User: The target is a DUF4376 domain-containing protein, possibly just one domain of it, and the binder is a 65-residue minibinder.

Target: MSNIDMSLVITAEDKAAEARAAKLAQITVERDRRISGGFTFEGVEYQTRPEDLENMAGAATSALEAIVNGALPGDLRWDDPNVDFAWIAADNSLTPMDAQTTLAMGKAAKRHKQLHIFTARQMKNLAVLPDDFTDDAHWPA

Starting binder: ELEVTLSSDKLEQLAWAIKNGDEEFLLEILEAAARGEVKDDVNFFGPPVEVSVEAAREAFREANS

What is the site like?

Expert: It is a helical surface mixing nonpolar patches with lysines, arginines and polar side chains. All structures and outcomes here are computed, and none is confirmed by experiment. Each design is compared with the parent, the best binder so far.

User: Binder Gln13 hydrogen-bonds to target Gln114 and packs against Ile117 and Phe118, while binder Asp22 bonds to target Arg121 and Asn125. Does p.Gln13Arg + p.Asp22His weaken or strengthen the grip?

Expert: It greatly weakens the predicted grip, leaving no reliable pose. Adding positive charge and removing an acid probably suits this basic surface poorly, though the edits can't be separated.

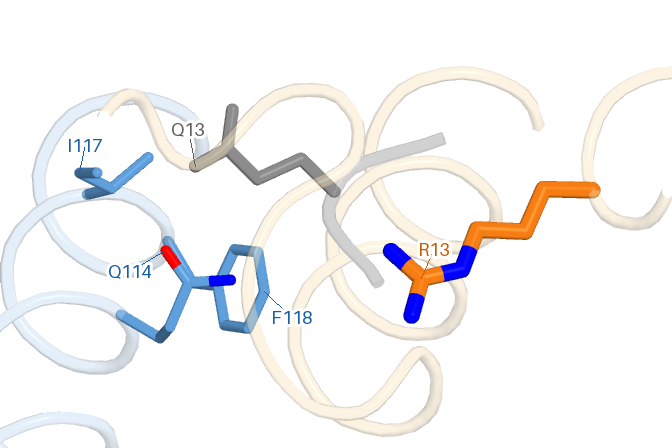
The p.Gln13Arg edit on the parent's pose by target Gln114, Ile117 and Phe118, with the old side chain gray, the new orange and the target blue. In every panel, a dashed line is a polar contact in that particular model; the description keeps to bonds found in a majority of the models.

User: Binder Asp9 forms salt bridges with target Lys110 and Lys113 and a backbone hydrogen bond to Gln114. Is binding better after p.Asp9Arg?

Expert: No, it is predicted to be far worse, with no dependable placement. Both lysines likely repel arginine.

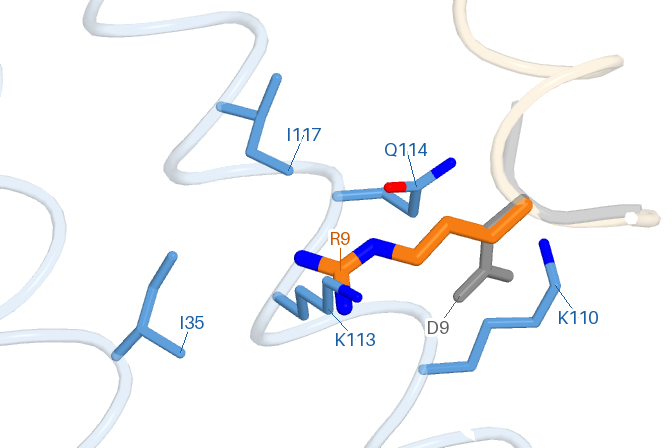
The p.Asp9Arg edit on the parent's pose, near target Lys110, Lys113 and Gln114.

User: Binder Trp16 rests on target Phe118, Arg121 and Gln122; binder Glu28 grazes that arginine. Is p.Trp16Phe + p.Glu28Trp an improvement over the parent?

Expert: No, a large predicted step backward, and the pose becomes uncertain. The smaller ring may cover too little, or the lost acid may matter.

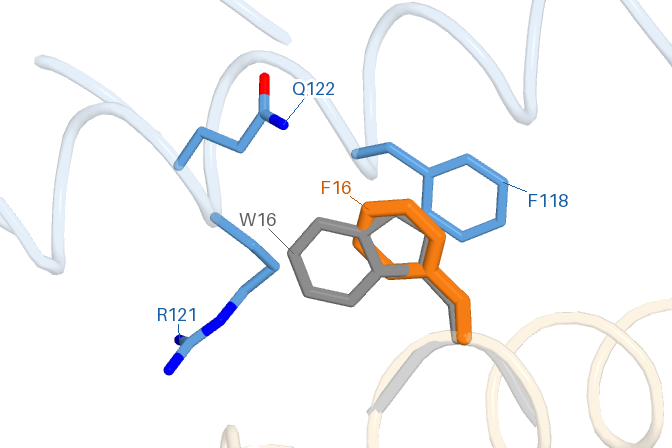
The p.Trp16Phe edit on the parent's pose, beside target Phe118, Arg121 and Gln122.

User: Binder Leu11 makes no lasting contact, and loop residue Asn43 only brushes target Ala57. Does p.Leu11Gln + p.Asn43Pro loosen or tighten the hold?

Expert: It tightens the predicted hold greatly, making this the parent. Neither new residue steadily touches the target, but binder Asp40 now pairs with target Lys113, and binder Phe44 meets target Leu64 and Leu103. Binder Asp9 and Phe45 stop packing on target Lys110 and Ala60, respectively. Proline may reshape the loop, though either edit could be responsible.

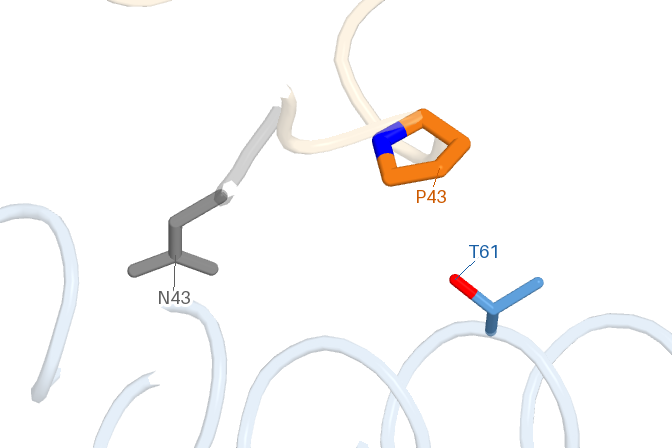
The p.Asn43Pro edit near target Thr61, with the old binder laid onto the new pose.

User: Binder Phe25 lies on target Ile117 and Arg121, and Trp16 and Asp22 also meet that arginine. Is binding better with p.Trp16Phe + p.Asp22Pro + p.Phe25Thr?

Expert: No, far worse in the prediction, without a trustworthy pose. Stripping a salt bridge and aromatic cover from target Arg121 together is a plausible cause.

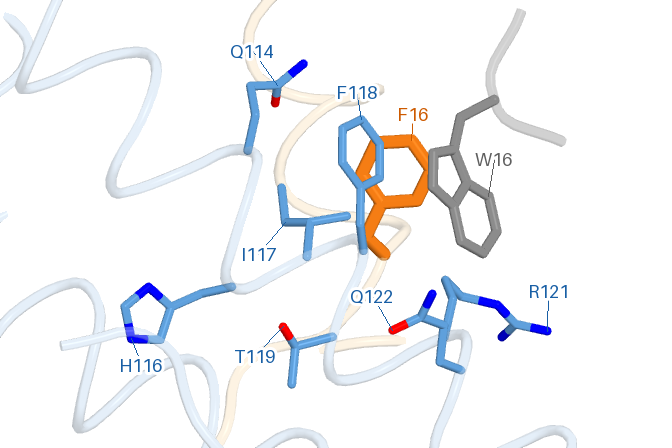
The p.Trp16Phe edit on the parent's pose, near target Phe118, Arg121 and Gln122.

User: Binder Glu12 pairs with target Lys110 and Arg111, Trp16 covers target Phe118, and Phe45 leans on target Lys107 and Lys110. Does p.Glu12Ala + p.Trp16Tyr + p.Phe45His improve on the parent?

Expert: No, it falls far behind in predicted binding, with no clear placement. Lost charge pairing and smaller, more polar rings could all contribute.

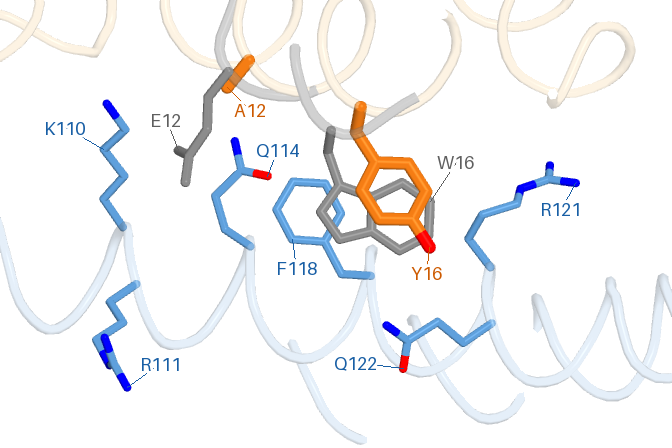
The p.Glu12Ala + p.Trp16Tyr edits by target Lys110, Arg111, Phe118 and Arg121.

User: Binder Phe44 touches target Leu64, Leu103 and Lys107. Does p.Phe44Val weaken or strengthen the grip?

Expert: Neither; the predicted grip is essentially unchanged, so the parent stays. Valine keeps only target Leu64, and binder Asp40 loses its salt bridge. A large ring seems dispensable here.

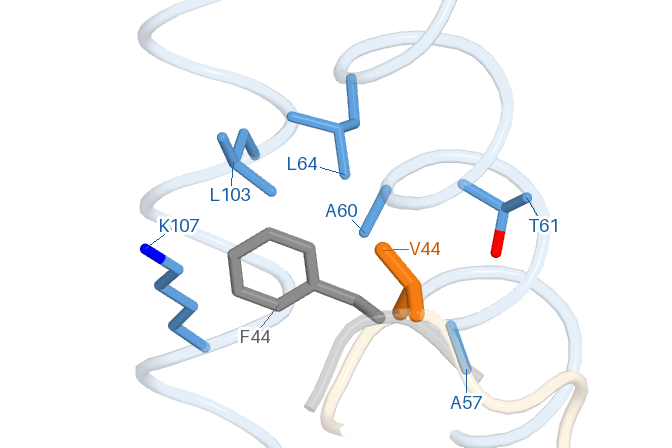
The p.Phe44Val edit facing target Leu64, Leu103 and Lys107.

User: Binder Val42 and Pro47 lack steady contacts, while Phe44 still sits on those target leucines. Is binding better after p.Val42Pro + p.Phe44Val + p.Pro47Glu?

Expert: Better, yes, as predicted, and this becomes the parent. Binder Pro42 and Phe45 reach target Ala57, and Val44 nestles against target Ala60, Thr61 and Leu64. Binder Glu47 makes no steady contact, and Asp9 loses target Lys113. Since valine alone was neutral, the gain probably needs another of these edits, perhaps proline settling the loop.

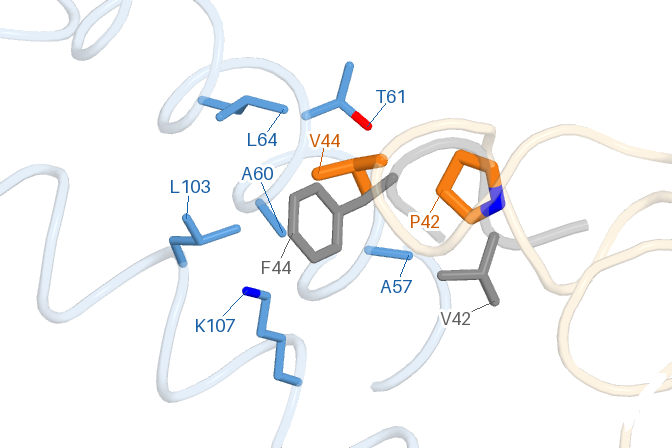
The p.Val42Pro + p.Phe44Val edits by target Ala57, Ala60, Thr61 and Leu64.

User: Binder Trp16 still spans target Phe118, Arg121 and Gln122. Is p.Trp16Gln an improvement?

Expert: No, a major predicted setback, with no convincing pose. This lone edit suggests that the broad indole ring matters, consistent with the earlier phenylalanine and tyrosine designs.

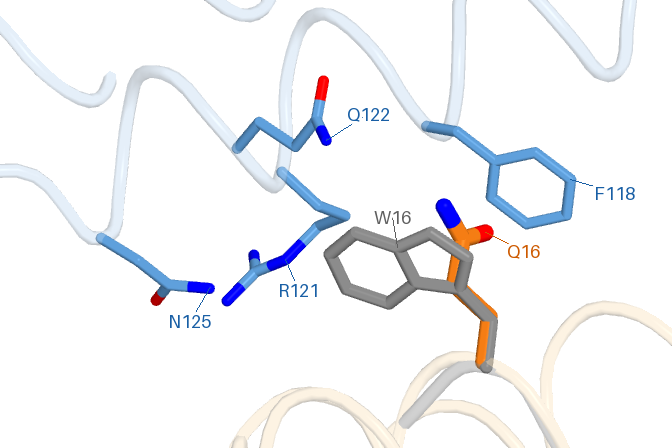
The p.Trp16Gln edit on the parent's pose, beside target Phe118, Arg121 and Gln122.

User: Binder Glu62, in the third helix, has no regular target contact. Does p.Glu62Ala loosen or tighten the hold?

Expert: Neither, by prediction, and the edit is dropped. Alanine also stays clear of the target, which likely explains the indifference.

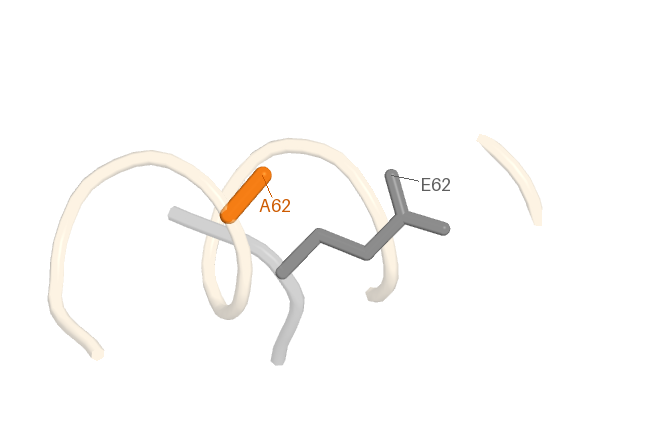
The p.Glu62Ala edit, with no target residue close enough to draw.

User: Binder Phe25 covers target Ile117 and Arg121, and Phe45 contacts target Ala57, Ala60, Gly106, Lys107 and Lys110. Is binding better after p.Phe25Asp + p.Phe45Met?

Expert: No, it is modelled as much worse, and the placement is unreliable. Aspartate can't supply nonpolar packing, and flexible methionine may fit less snugly than a flat ring; either could be the cause.

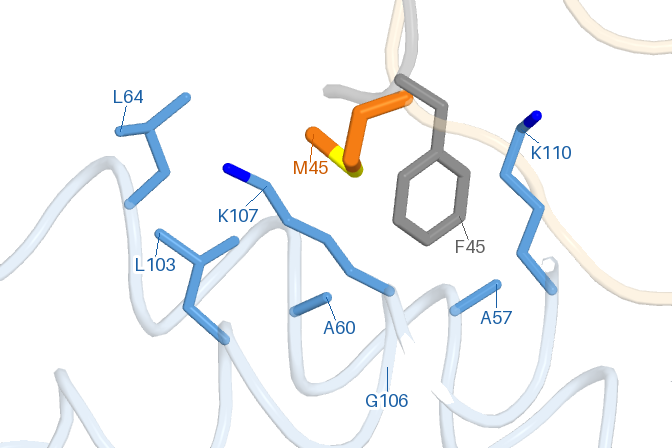
The p.Phe45Met edit on the parent's pose, near target Ala60, Gly106 and Lys110.

User: Binder Asp22 bonds to target Arg121 and Asn125, and Glu24 skims that arginine. Does p.Asp22Asn + p.Glu24His improve on the parent?

Expert: No, predicted binding drops sharply, with no settled pose. Asparagine keeps aspartate's shape, so losing negative charge at one or both positions is the likely trouble.

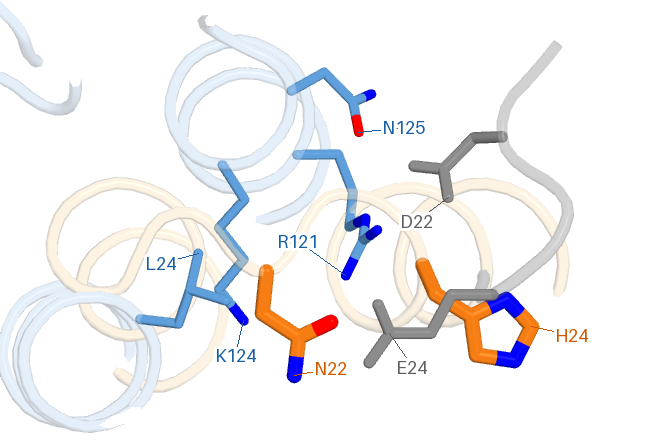
The p.Asp22Asn + p.Glu24His edits on the parent's pose, near target Arg121, Lys124 and Asn125.

User: Binder Gln13 hydrogen-bonds to target Gln114, and Asp22 pairs with target Arg121. Does p.Gln13Lys + p.Asp22Glu weaken or strengthen the grip?

Expert: It weakens the predicted grip severely, and no credible pose emerges. Lysine may be unwelcome on this basic helix, or glutamate may be too long despite keeping the charge.

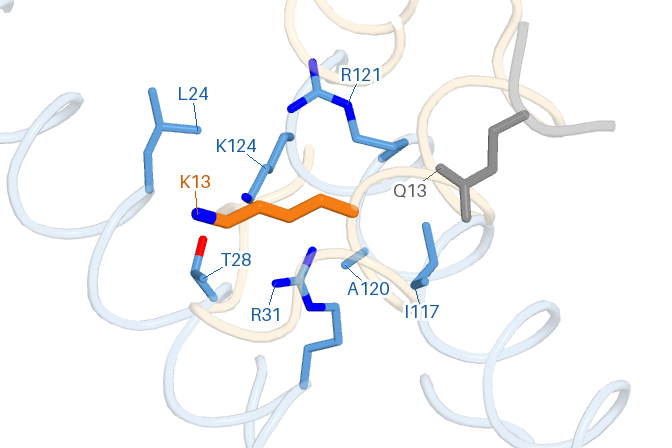
The p.Gln13Lys edit on the parent's pose, near target Ile117, Ala120 and Arg121.

User: Binder Lys39, in the loop, has no stable target contact. Is binding better after p.Lys39Gly?

Expert: Yes, predicted binding improves, giving a new parent. Glycine makes no steady contact either, but binder Asp41 takes over the salt bridge to target Lys110 from Asp9, while binder Val44 leaves target Ala60. Added flexibility or less positive charge may let the loop's acids approach.

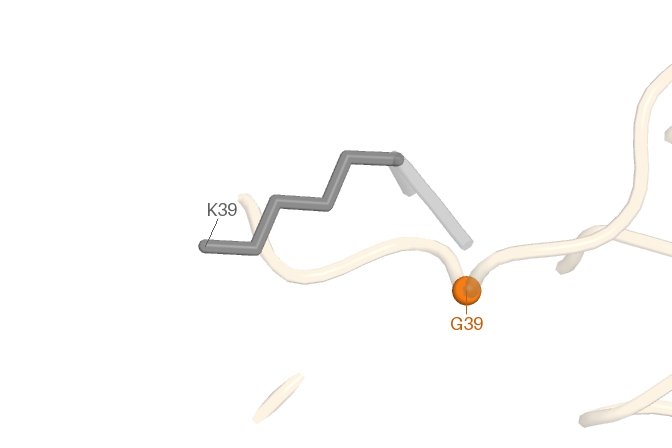
The p.Lys39Gly edit, with the old binder laid onto the new pose and no target residue close enough to draw.

User: Binder Gln13 bonds to target Gln114 and rests against Ile117 and Phe118. Is p.Gln13Met an improvement?

Expert: No, a predicted step backward. Methionine keeps the packing but loses the hydrogen bond, suggesting the amide matters. Binder Val44 regains target Ala60, while Asp40 loses target Lys113.

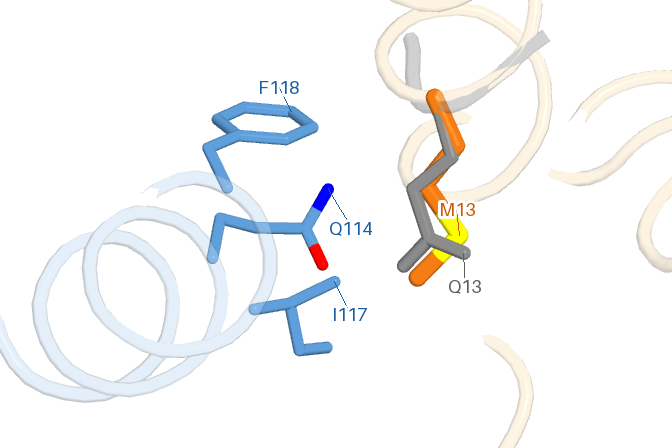
The p.Gln13Met edit beside target Gln114, Ile117 and Phe118.

User: Binder Glu12 engages target Arg111, Gln114 and Phe118, and Asp41 pairs with target Lys110. Does p.Glu12Arg + p.Asp41Asn loosen or tighten the hold?

Expert: It loosens the predicted hold greatly. Binder Arg12 keeps target Phe118 but sits near the like-charged Lys110, which binder Asn41 only grazes. Binder Asp9 recovers that lysine, apparently too little to offset two lost salt bridges.

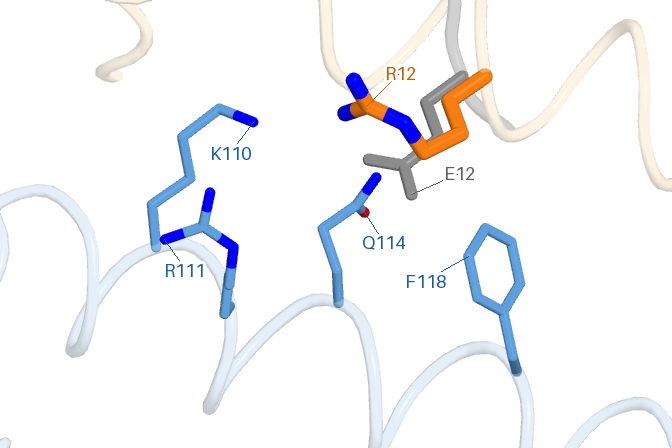
The p.Glu12Arg edit by target Lys110, Arg111, Gln114 and Phe118.

User: Binder Glu12 and Gln13 both bond to target Gln114, and Asp22 to target Arg121 and Asn125. Is binding better after p.Glu12Leu + p.Gln13Arg + p.Asp22Glu?

Expert: No, it is expected to be far worse, with the pose in doubt. Several polar links are probably disrupted, so no single edit takes the blame.

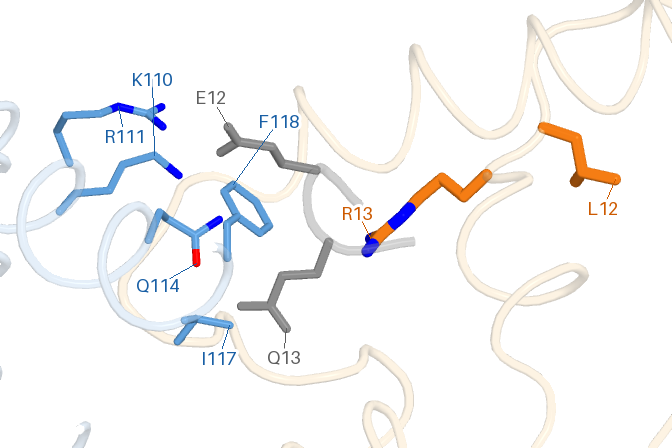
The p.Glu12Leu + p.Gln13Arg edits on the parent's pose, near target Arg111, Gln114 and Phe118.

User: Which design is best overall?

Expert: The one carrying p.Leu11Gln + p.Lys39Gly + p.Val42Pro + p.Asn43Pro + p.Phe44Val + p.Pro47Glu. It has a confidently modelled interface and far better predicted binding than the start.

Final binder: ELEVTLSSDKQEQLAWAIKNGDEEFLLEILEAAARGEVGDDPPVFGEPVEVSVEAAREAFREANS

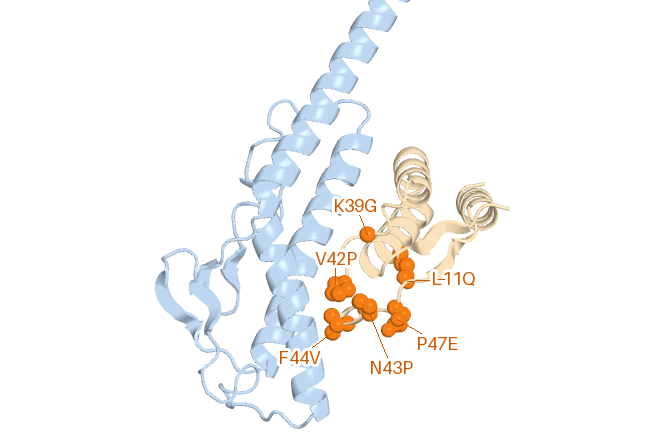
The final complex, with the target pale blue, the binder pale orange and side chains differing from the start as orange spheres.

User: What does this target want from a binder?

Expert: The predictions favor acids facing its basic residues: binder Glu12, Asp22, Asp40 and Asp41 opposite target Arg111, Arg121, Lys113 and Lys110, respectively. Around target Gln114, Ile117, Phe118 and Arg121, they favor binder Asp9, Gln13's amide and the rings of Trp16 and Phe25. In the loop, they favor binder Gly39, prolines at 42 and 43, a nonpolar residue at 44 against target Leu64, and Phe45 over target Ala60 and Gly106.

Single edits support binder positions 9, 13, 16 and 39 most directly; the other preferences rest largely on contacts and combined edits. The predictions argue against adding positive charge at binder positions 9, 12 or 13, removing interface acids, or shrinking Trp16.